# Shaping a nanobody against a ToxN/AbiQ toxin

How does a binder grip a surface where positive and negative charges, nonpolar side chains and exposed backbone lie close together? That is the chemical problem at this site on a type III toxin-antitoxin system ToxN/AbiQ family toxin from Phascolarctobacterium.

Target: MLTGHFYYVRDEYFRDFQDEKLMSNKEISQGQAHDRPCFYAFEDKKTGLFWLIPISSQVEKYEAIYDKKVAKYKRCDTLVFAEVLGYKKVFLLQNMCPISQQYIKNEYCNKAGEAVKVKFSVEKEIIKKAKRILAMHRKGIGLIFPDVIHLEKLLLQIKENV

Starting nanobody (VHH): QVQLVESGGGLVQAGGSLRLSCAASRRLSSETSMAWFRQAPGKEREFVAKILWSSGITTYGDSVKGRFTISRDKGKNTVYLQMDSLKPEDTAVYYCAAILYTRTSGYRKQTYYWGQGTQVTVSS

Structure prediction before any mutation:
Amino acid sequence: MLTGHFYYVRDEYFRDFQDEKLMSNKEISQGQAHDRPCFYAFEDKKTGLFWLIPISSQVEKYEAIYDKKVAKYKRCDTLVFAEVLGYKKVFLLQNMCPISQQYIKNEYCNKAGEAVKVKFSVEKEIIKKAKRILAMHRKGIGLIFPDVIHLEKLLLQIKENV
Amino acid sequence: QVQLVESGGGLVQAGGSLRLSCAASRRLSSETSMAWFRQAPGKEREFVAKILWSSGITTYGDSVKGRFTISRDKGKNTVYLQMDSLKPEDTAVYYCAAILYTRTSGYRKQTYYWGQGTQVTVSS
């Protein structure tokens, strides 16, 4: 997988790892359901697992959440807003999740087969925040909604048996 | 520099199958995507399929989903395009491409290396 590229996730991931805090694999946009793209932030070299960040078009909803966090904590590191294909989207670092390659469906590309990308400064910001948030979560600061420690354990058990 | 050699093009009746091959001149890095594009006379070049060399993750253009299959053989340094249920509108010159994706000083760079093309003609 290529860092900073977007990927779709196979439905089997959500069947095998039933966690209510994972973002749904579908998003309704303009009255139609579409697969949710996920931003690939980094590989954990020790485990070989990939860390994905789902995106959402529900910008107004998450702007309200962002503003509440800034008012209370003077910052919000779990939500990043950026343009994707000319549309403002939110990167939900609070819903980041680990995945193995078998659950990756395909790359999110434009009609010309070109990788969908964000500005490189935004990519660097998201990756830095994702690594920091995961490190804090492992120390017991509950910044990530899915039970990613449990998901990692389950994924590693499957990887060992392949 | 990588050189790409395509083969397997030809004439086939509608509903038939062809398999295209593209051999690379050197071993491909893990950050390479191999791809097929096509160009019909008077039309712009169209994306057909790509495969990430390391993982085998595939992506297809809408017009070929379910009919075409991209694959690779890392040992032979070769990418394939299996074309099934061919239609006259699939008639085109098919190009293999290697897409090298590298980071240089905090910036991304994509470099394309193109094959010569192979003609596919689908008769009705």
């Amino acid at each position: 997988m290529l860092t900073g590229h977007f990927y779709y996730v196979r439905d089997e991931y959500f069947r095998d790892f039933q966690d209510e805090k994972l973002m749904s694999n579908k998003e309704i946009s303009q009255g139609q359901a579409h697969d949710r793209p996920c931003f690939y932030a980094f590989e954990d070299k020790k485990t070989g697992l990939f860390w994905l960040i789902p995106i959402s078009s529900q910008v107004e909803k998450y702007e309200a959440i962002y503003d509440k966090k800034v008012a209370k904590y003077k910052r919000c590191d779990t939500l990043v807003f950026a343009e994707v294909l000319g549309y403002k989207k939110v990167f939900l670092l609070q819903n980041m999740c680990p995945i193995s390659q078998q659950y990756i469906k395909n790359e999110y590309c434009n009609k010309a087969g070109e990788a969908v990308k964000v500005k490189f400064s935004v990519e660097k910001e998201i990756i830095k925040k994702a690594k920091r948030i995961l490190a804090m979560h492992r120390k017991g600061i509950g910044l990530i909604f899915p039970d990613v420690i449990h998901l990692e354990k389950l994924l590693l058990q499957i990887k060992e048996n392949v | 520099q990588v050189q790409l050699v395509e083969s397997g093009g030809g004439l086939v009746q509608a509903g038939g199958s062809l398999r295209l091959s593209c051999a690379a001149s050197r071993r491909l890095s893990s950050e390479t995507s191999m791809a097929w594009f096509r160009q019909a006379p008077g039309k712009e070049r169209e994306f057909v399929a790509k495969i990430l060399w390391s993982s085998g993750i595939t992506t297809y253009g809408d017009s070929v989903k379910g009919r075409f299959t991209i694959s690779r053989d890392k040992g032979k340094n070769t990418v394939y395009l299996q074309m099934d249920s061919l239609k006259p509108e699939d008639t085109a010159v098919y190009y293999c491409a290697a897409i090298l994706y590298t980071r240089t000083s905090g910036y991304r760079k994509q470099t394309y290396y193109w094959g010569q093309g192979t003609q596919v003609t689908v008769s009705s």

Residues are numbered sequentially, without an antibody scheme. Every structure is predicted, and every binding verdict is computed from those structures rather than measured. Each mutant is built on and compared with the baseline, the best design so far.

## Ser55Asp

Problem: Binder Ser55, in CDR2, rests against target Gln101 and hydrogen-bonds to it through its own backbone. Does Ser55Asp do anything to predicted binding?

Solution: Yes, it strengthens it greatly. Aspartate keeps both contacts and adds a hydrogen bond to the target's Met1 backbone, probably a good partner for a short carboxylate. Asp55 joins the baseline.

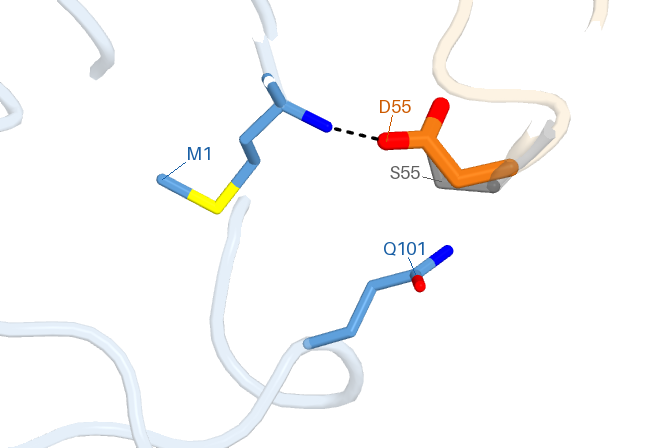
Ser55Asp beside Met1 and Gln101, with the old side chain gray, the new one orange and target residues blue. Dashes in these pictures mark polar contacts in a single prediction; only those that persist from model to model count as bonds in the text.

## Arg103Tyr, Tyr107Glu, Arg108Tyr

Problem: In CDR3, both arginines form salt bridges with target Glu123. Arg103 also contacts target Phe120, which Tyr107 grazes, and Arg108 bonds to the target's Thr3 backbone. Do these replacements cost any predicted binding?

Solution: No, the mutant gains binding and becomes the baseline. Tyr103 hydrogen-bonds to target Thr3, Lys117 and Glu123 and lies against Phe120. Tyr108 bonds to target His5 and leans on Lys117, while Glu107 makes no lasting contact. Binder Gln110 now engages target Ala115. Neutral rings with hydroxyls may suit this mixed-charge patch, though no single replacement can take the credit.

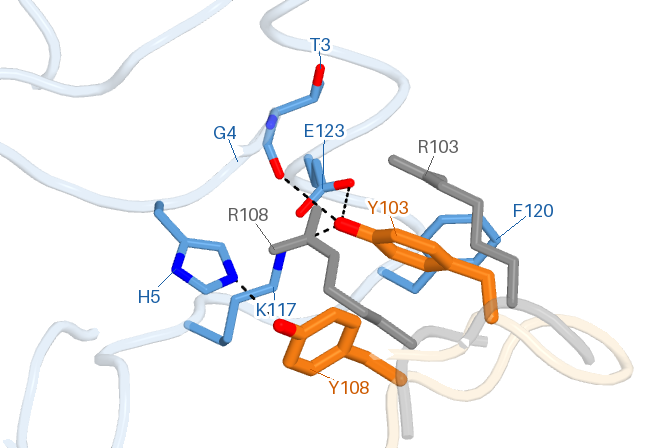
Arg103Tyr and Arg108Tyr among target Thr3, His5, Lys117, Phe120 and Glu123.

## Gly106Leu

Problem: Binder Gly106, in CDR3, only brushes target Phe120. Is Gly106Leu predicted to enhance affinity, reduce it or be neutral?

Solution: It is strongly affinity-reducing in the model, which finds no reliable pose. A branched, nonpolar side chain may crowd this spot or distort the loop.

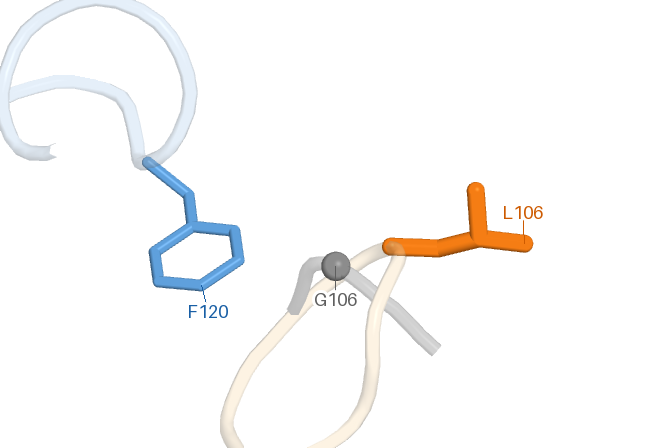
Gly106Leu near target Phe120, overlaid on the baseline pose.

## Tyr103Gly, Gly106Tyr

Problem: Binder Tyr103 links target Thr3, Lys117, Phe120 and Glu123, while Gly106 skims Phe120. What happens to predicted binding when they swap?

Solution: It decreases sharply, and the pose becomes uncertain. Removing a well-connected ring and adding bulk at 106 could each be responsible.

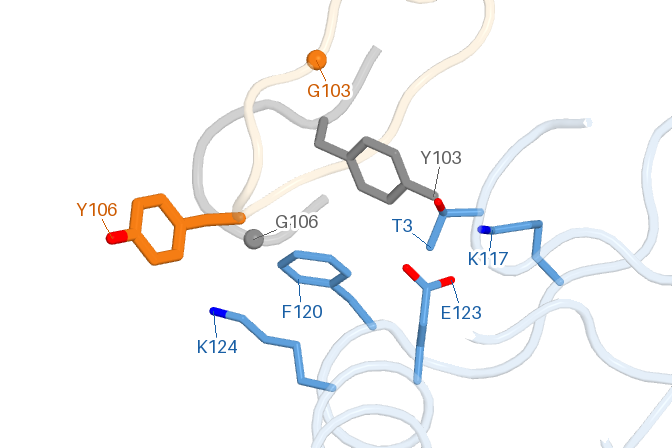
Tyr103Gly and Gly106Tyr overlaid on the baseline pose, near target Lys117, Phe120 and Glu123.

## Asp55Ile, Gln110Tyr

Problem: Binder Asp55 bonds to target Met1 and Gln101, and Gln110 to the target's Ala115 backbone. How do these replacements affect the modelled bound state?

Solution: It is greatly destabilised. Ile55 touches Met1 and Gln101 without bonding to either. Tyr110 bonds to target His5 instead of Ala115, and binder Tyr108 loses its own His5 bond. The new contacts apparently cannot repay those lost.

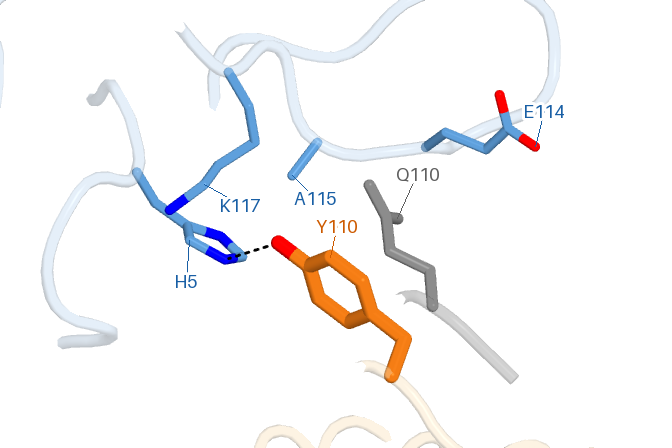
Gln110Tyr among target His5, Glu114, Ala115 and Lys117.

## Asp55Phe, Gly106Phe, Tyr108Asn

Problem: Binder Asp55 holds target Met1 and Gln101, Gly106 grazes Phe120, and Tyr108 contacts His5 and Lys117. With these replacements, is the predicted complex more or less stable?

Solution: Much less stable, with no dependable pose. The mutant gives up a carboxylate and a contacting ring while enlarging 106, so the cause is ambiguous.

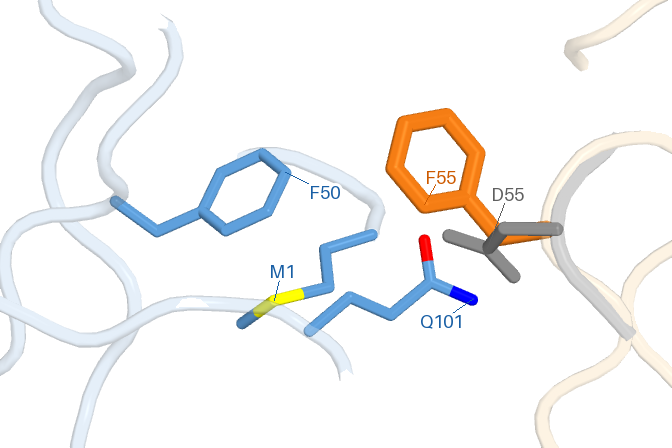
Asp55Phe overlaid on the baseline pose, near target Met1, Phe50 and Gln101.

## Asp55Thr, Gln110Ser

Problem: Binder Asp55 and Gln110 bond to the target backbone at Met1 and Ala115. Do these small polar replacements change predicted binding?

Solution: Yes, they weaken it. Thr55 keeps Gln101 but loses Met1, Ser110 makes no steady contact, and binder Tyr108 stops packing against target His5. Polarity alone seems insufficient without the right reach.

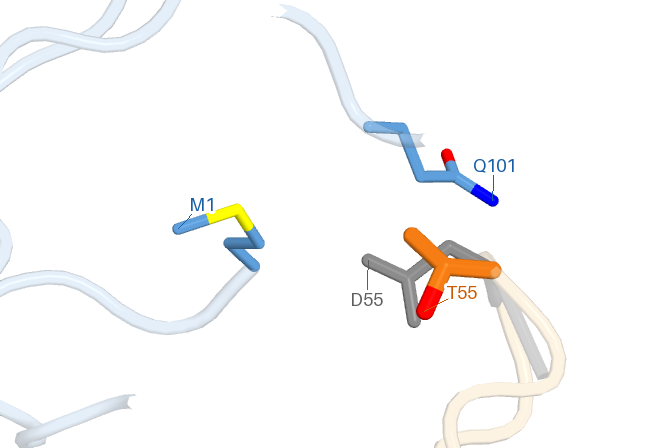
Asp55Thr beside target Met1 and Gln101.

## Lys50Ile, Tyr112Arg

Problem: Binder Lys50, in CDR2, forms a salt bridge with target Glu107 and bonds to the Gly113 backbone. CDR3's Tyr112 hardly meets target Glu114. Do these replacements carry a predicted cost?

Solution: Yes, much binding is lost, and no convincing pose emerges. Isoleucine can make neither of lysine's polar contacts, a plausible cause, although Arg112 may contribute.

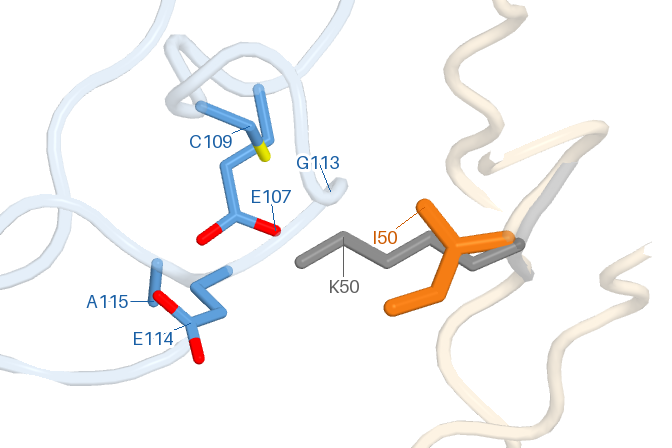
Lys50Ile overlaid on the baseline pose, near target Glu107 and Gly113.

## Ile57Leu, Tyr103Pro, Tyr112Phe

Problem: Binder Ile57, in CDR2, nestles against target Tyr7, Ile104 and Asn106. Tyr103 bonds to target Thr3, Lys117 and Glu123, and Tyr112 grazes Glu114. How would you categorise this mutant's predicted affinity effect?

Solution: Strongly affinity-reducing, with an unresolved pose. Proline removes tyrosine's hydroxyl and constrains the loop, making it a likely suspect, but the milder replacements are not cleared.

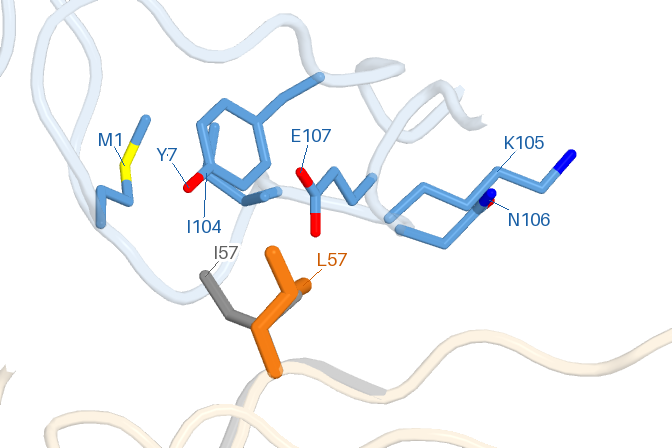
Ile57Leu overlaid on the baseline pose, near target Tyr7, Ile104 and Asn106.

## Lys50Arg, Asp55Glu, Tyr108Phe

Problem: Binder Lys50 pairs with target Glu107, Asp55 bonds to Met1, and Tyr108 bonds to His5. What happens to predicted binding with chemically similar replacements?

Solution: It falls steeply, leaving no trustworthy pose. The charges survive on longer side chains, and the ring loses its hydroxyl. Exact geometry may matter at one or more of these positions.

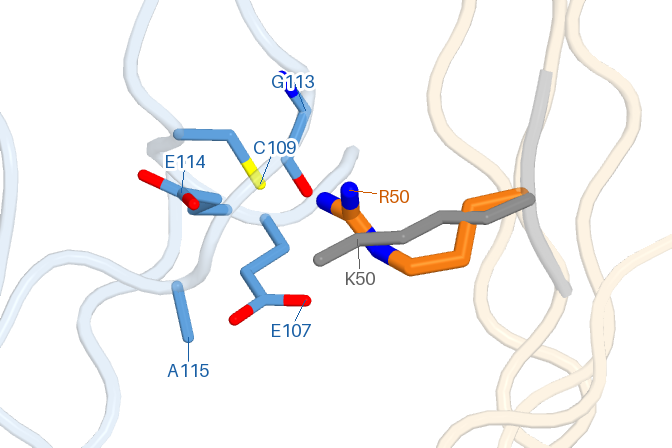
Lys50Arg overlaid on the baseline pose, near target Glu107 and Gly113.

## Leu52Ile, Tyr101Leu, Tyr112Leu

Problem: Binder Leu52, in CDR2, sits against target Met1 and Leu2. In CDR3, Tyr101 contacts target Leu2 and His5, and Tyr112 skims Glu114. What is the impact on the modelled bound state?

Solution: It is heavily destabilised. Ile52 trades Met1 for target Tyr7, Leu101 shifts to target Lys117, and Leu112 has no steady partner. Binder Tyr108 leaves His5 for target Phe120 and Glu123, suggesting an unfavorable rearrangement of CDR3.

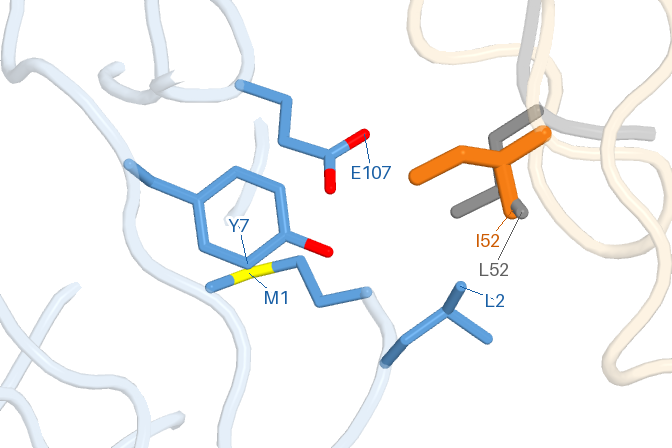
Leu52Ile among target Met1, Leu2 and Tyr7.

## Thr104Ser, Gly106Asp

Problem: Binder Thr104, in CDR3, has no steady target contact, and Gly106 just reaches target Phe120. Do these replacements make the predicted complex more or less stable?

Solution: More stable, and both enter the baseline. Asp106 rests against target Lys119 and hydrogen-bonds to the backbone of Phe120 and Ser121 and to Ser121's side chain. Ser104 remains unengaged. A compact carboxylate plausibly suits these polar groups where leucine does not, although aspartate is not tested alone.

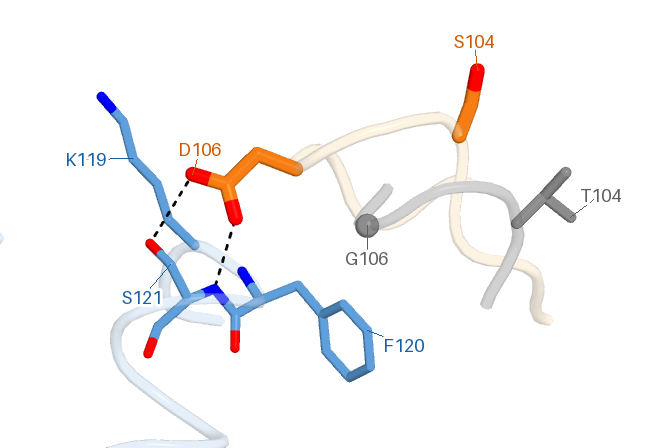
Gly106Asp and Thr104Ser near target Lys119, Phe120 and Ser121, with the old binder overlaid on the new pose.

## Asp55Ser, Tyr103Arg, Asp106Gly

Problem: Binder Asp55 bonds to target Met1, Tyr103 to Lys117 and Glu123, and Asp106 to Phe120 and Ser121. Does restoring the starting residues alter predicted binding?

Solution: Yes, it weakens it greatly. All those hydrogen bonds disappear, and Arg103's new bond to the target's Thr3 backbone seems poor compensation.

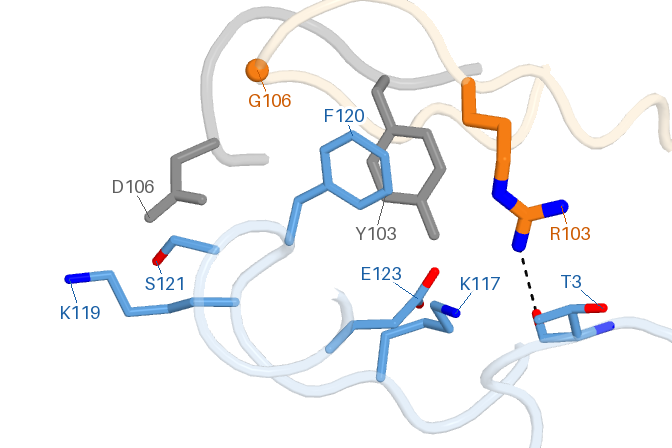
Tyr103Arg and Asp106Gly near target Thr3, Lys117, Phe120, Ser121 and Glu123.

## Leu52Gln

Problem: Binder Leu52 touches target Met1 and Leu2. Does Leu52Gln cost any predicted binding?

Solution: No, binding holds at about the same level, and the baseline keeps leucine. Gln52 retains Leu2, loses Met1 and hydrogen-bonds to target Tyr7, while binder Tyr108 loses target His5. Gains and losses may cancel.

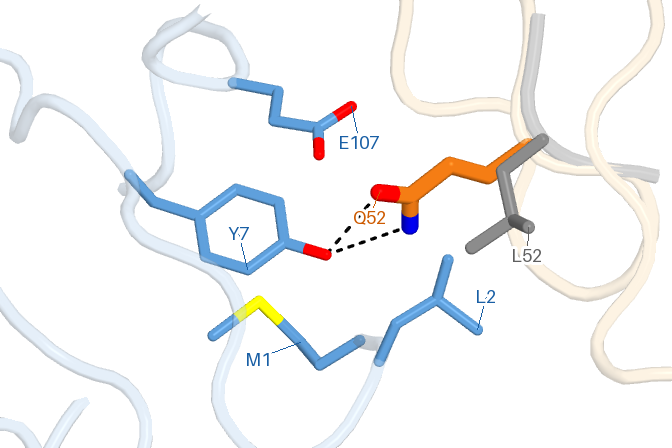
Leu52Gln among target Met1, Leu2 and Tyr7.

## Leu52Trp, Ser105Tyr

Problem: Binder Leu52 lies against target Met1 and Leu2, and CDR3's Ser105 brushes Phe120. Are these replacements predicted to enhance affinity, reduce it or be neutral?

Solution: They are strongly affinity-reducing in the model, and the pose is doubtful. Either large side chain may lack room.

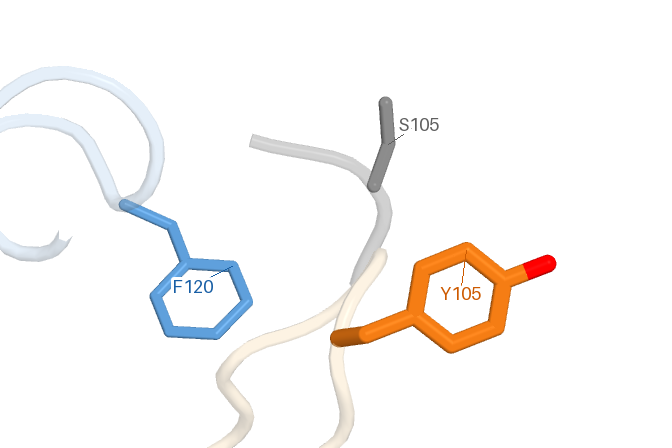
Ser105Tyr near target Phe120, overlaid on the baseline pose.

## Thr58Leu, Tyr108Phe, Tyr112Arg

Problem: Binder Thr58, in CDR2, grazes target Lys105 and Asn106, and Tyr112 grazes Glu114. Tyr108 bonds to target His5 and leans on Lys117. What happens to predicted binding with these replacements?

Solution: It drops sharply, with no reliable pose. Phe108 cannot bond through a hydroxyl, but Leu52Gln loses the His5 bond without penalty, so the contacts alone do not explain this result.

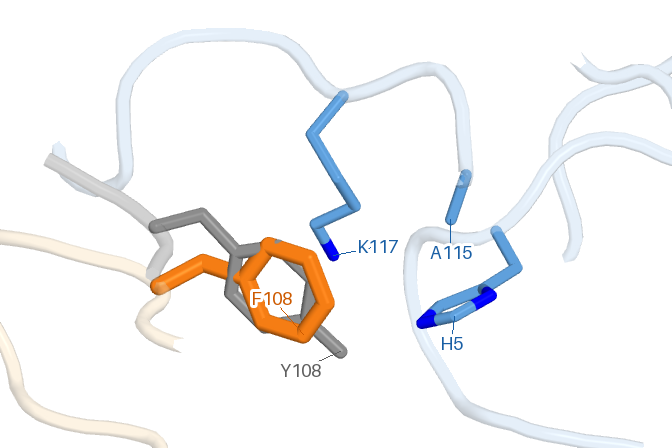
Tyr108Phe overlaid on the baseline pose, near target His5, Ala115 and Lys117.

## What this target wants

The best design carries Ser55Asp, Arg103Tyr, Thr104Ser, Gly106Asp, Tyr107Glu and Arg108Tyr. It is predicted to bind far better than the start, with a confidently modelled interface.

Final sequence: QVQLVESGGGLVQAGGSLRLSCAASRRLSSETSMAWFRQAPGKEREFVAKILWSDGITTYGDSVKGRFTISRDKGKNTVYLQMDSLKPEDTAVYYCAAILYTYSSDEYKQTYYWGQGTQVTVSS

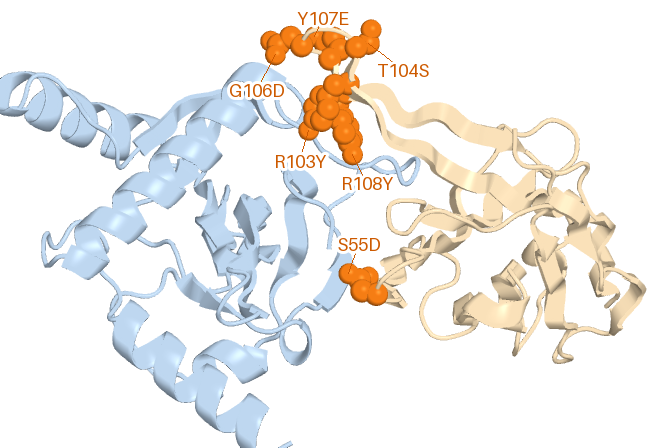
The final complex, with the target pale blue, the binder pale orange and side chains that differ from the start as orange spheres.

The predictions favor short carboxylates facing target backbone: binder Asp55 at Met1, the best-isolated gain, and Asp106 at Phe120 and Ser121. They also favor tyrosines at binder 103 and 108 across the target's His5, Lys117, Phe120 and Glu123 patch.

Around these, the favored design keeps Lys50 paired with target Glu107, Gln110 reaching the target's Ala115 backbone, and nonpolar packing from binder Phe47, Leu52, Ile57 and Tyr101. Position 52 also accepts glutamine.

The predictions argue against leucine at 106 and against returning to serine at 55. With less certainty, because those replacements come in groups, they discourage aromatic bulk at 52, 55, 105 and 106, and substitutions that remove or reposition the polar groups at 50, 55, 103, 108 and 110.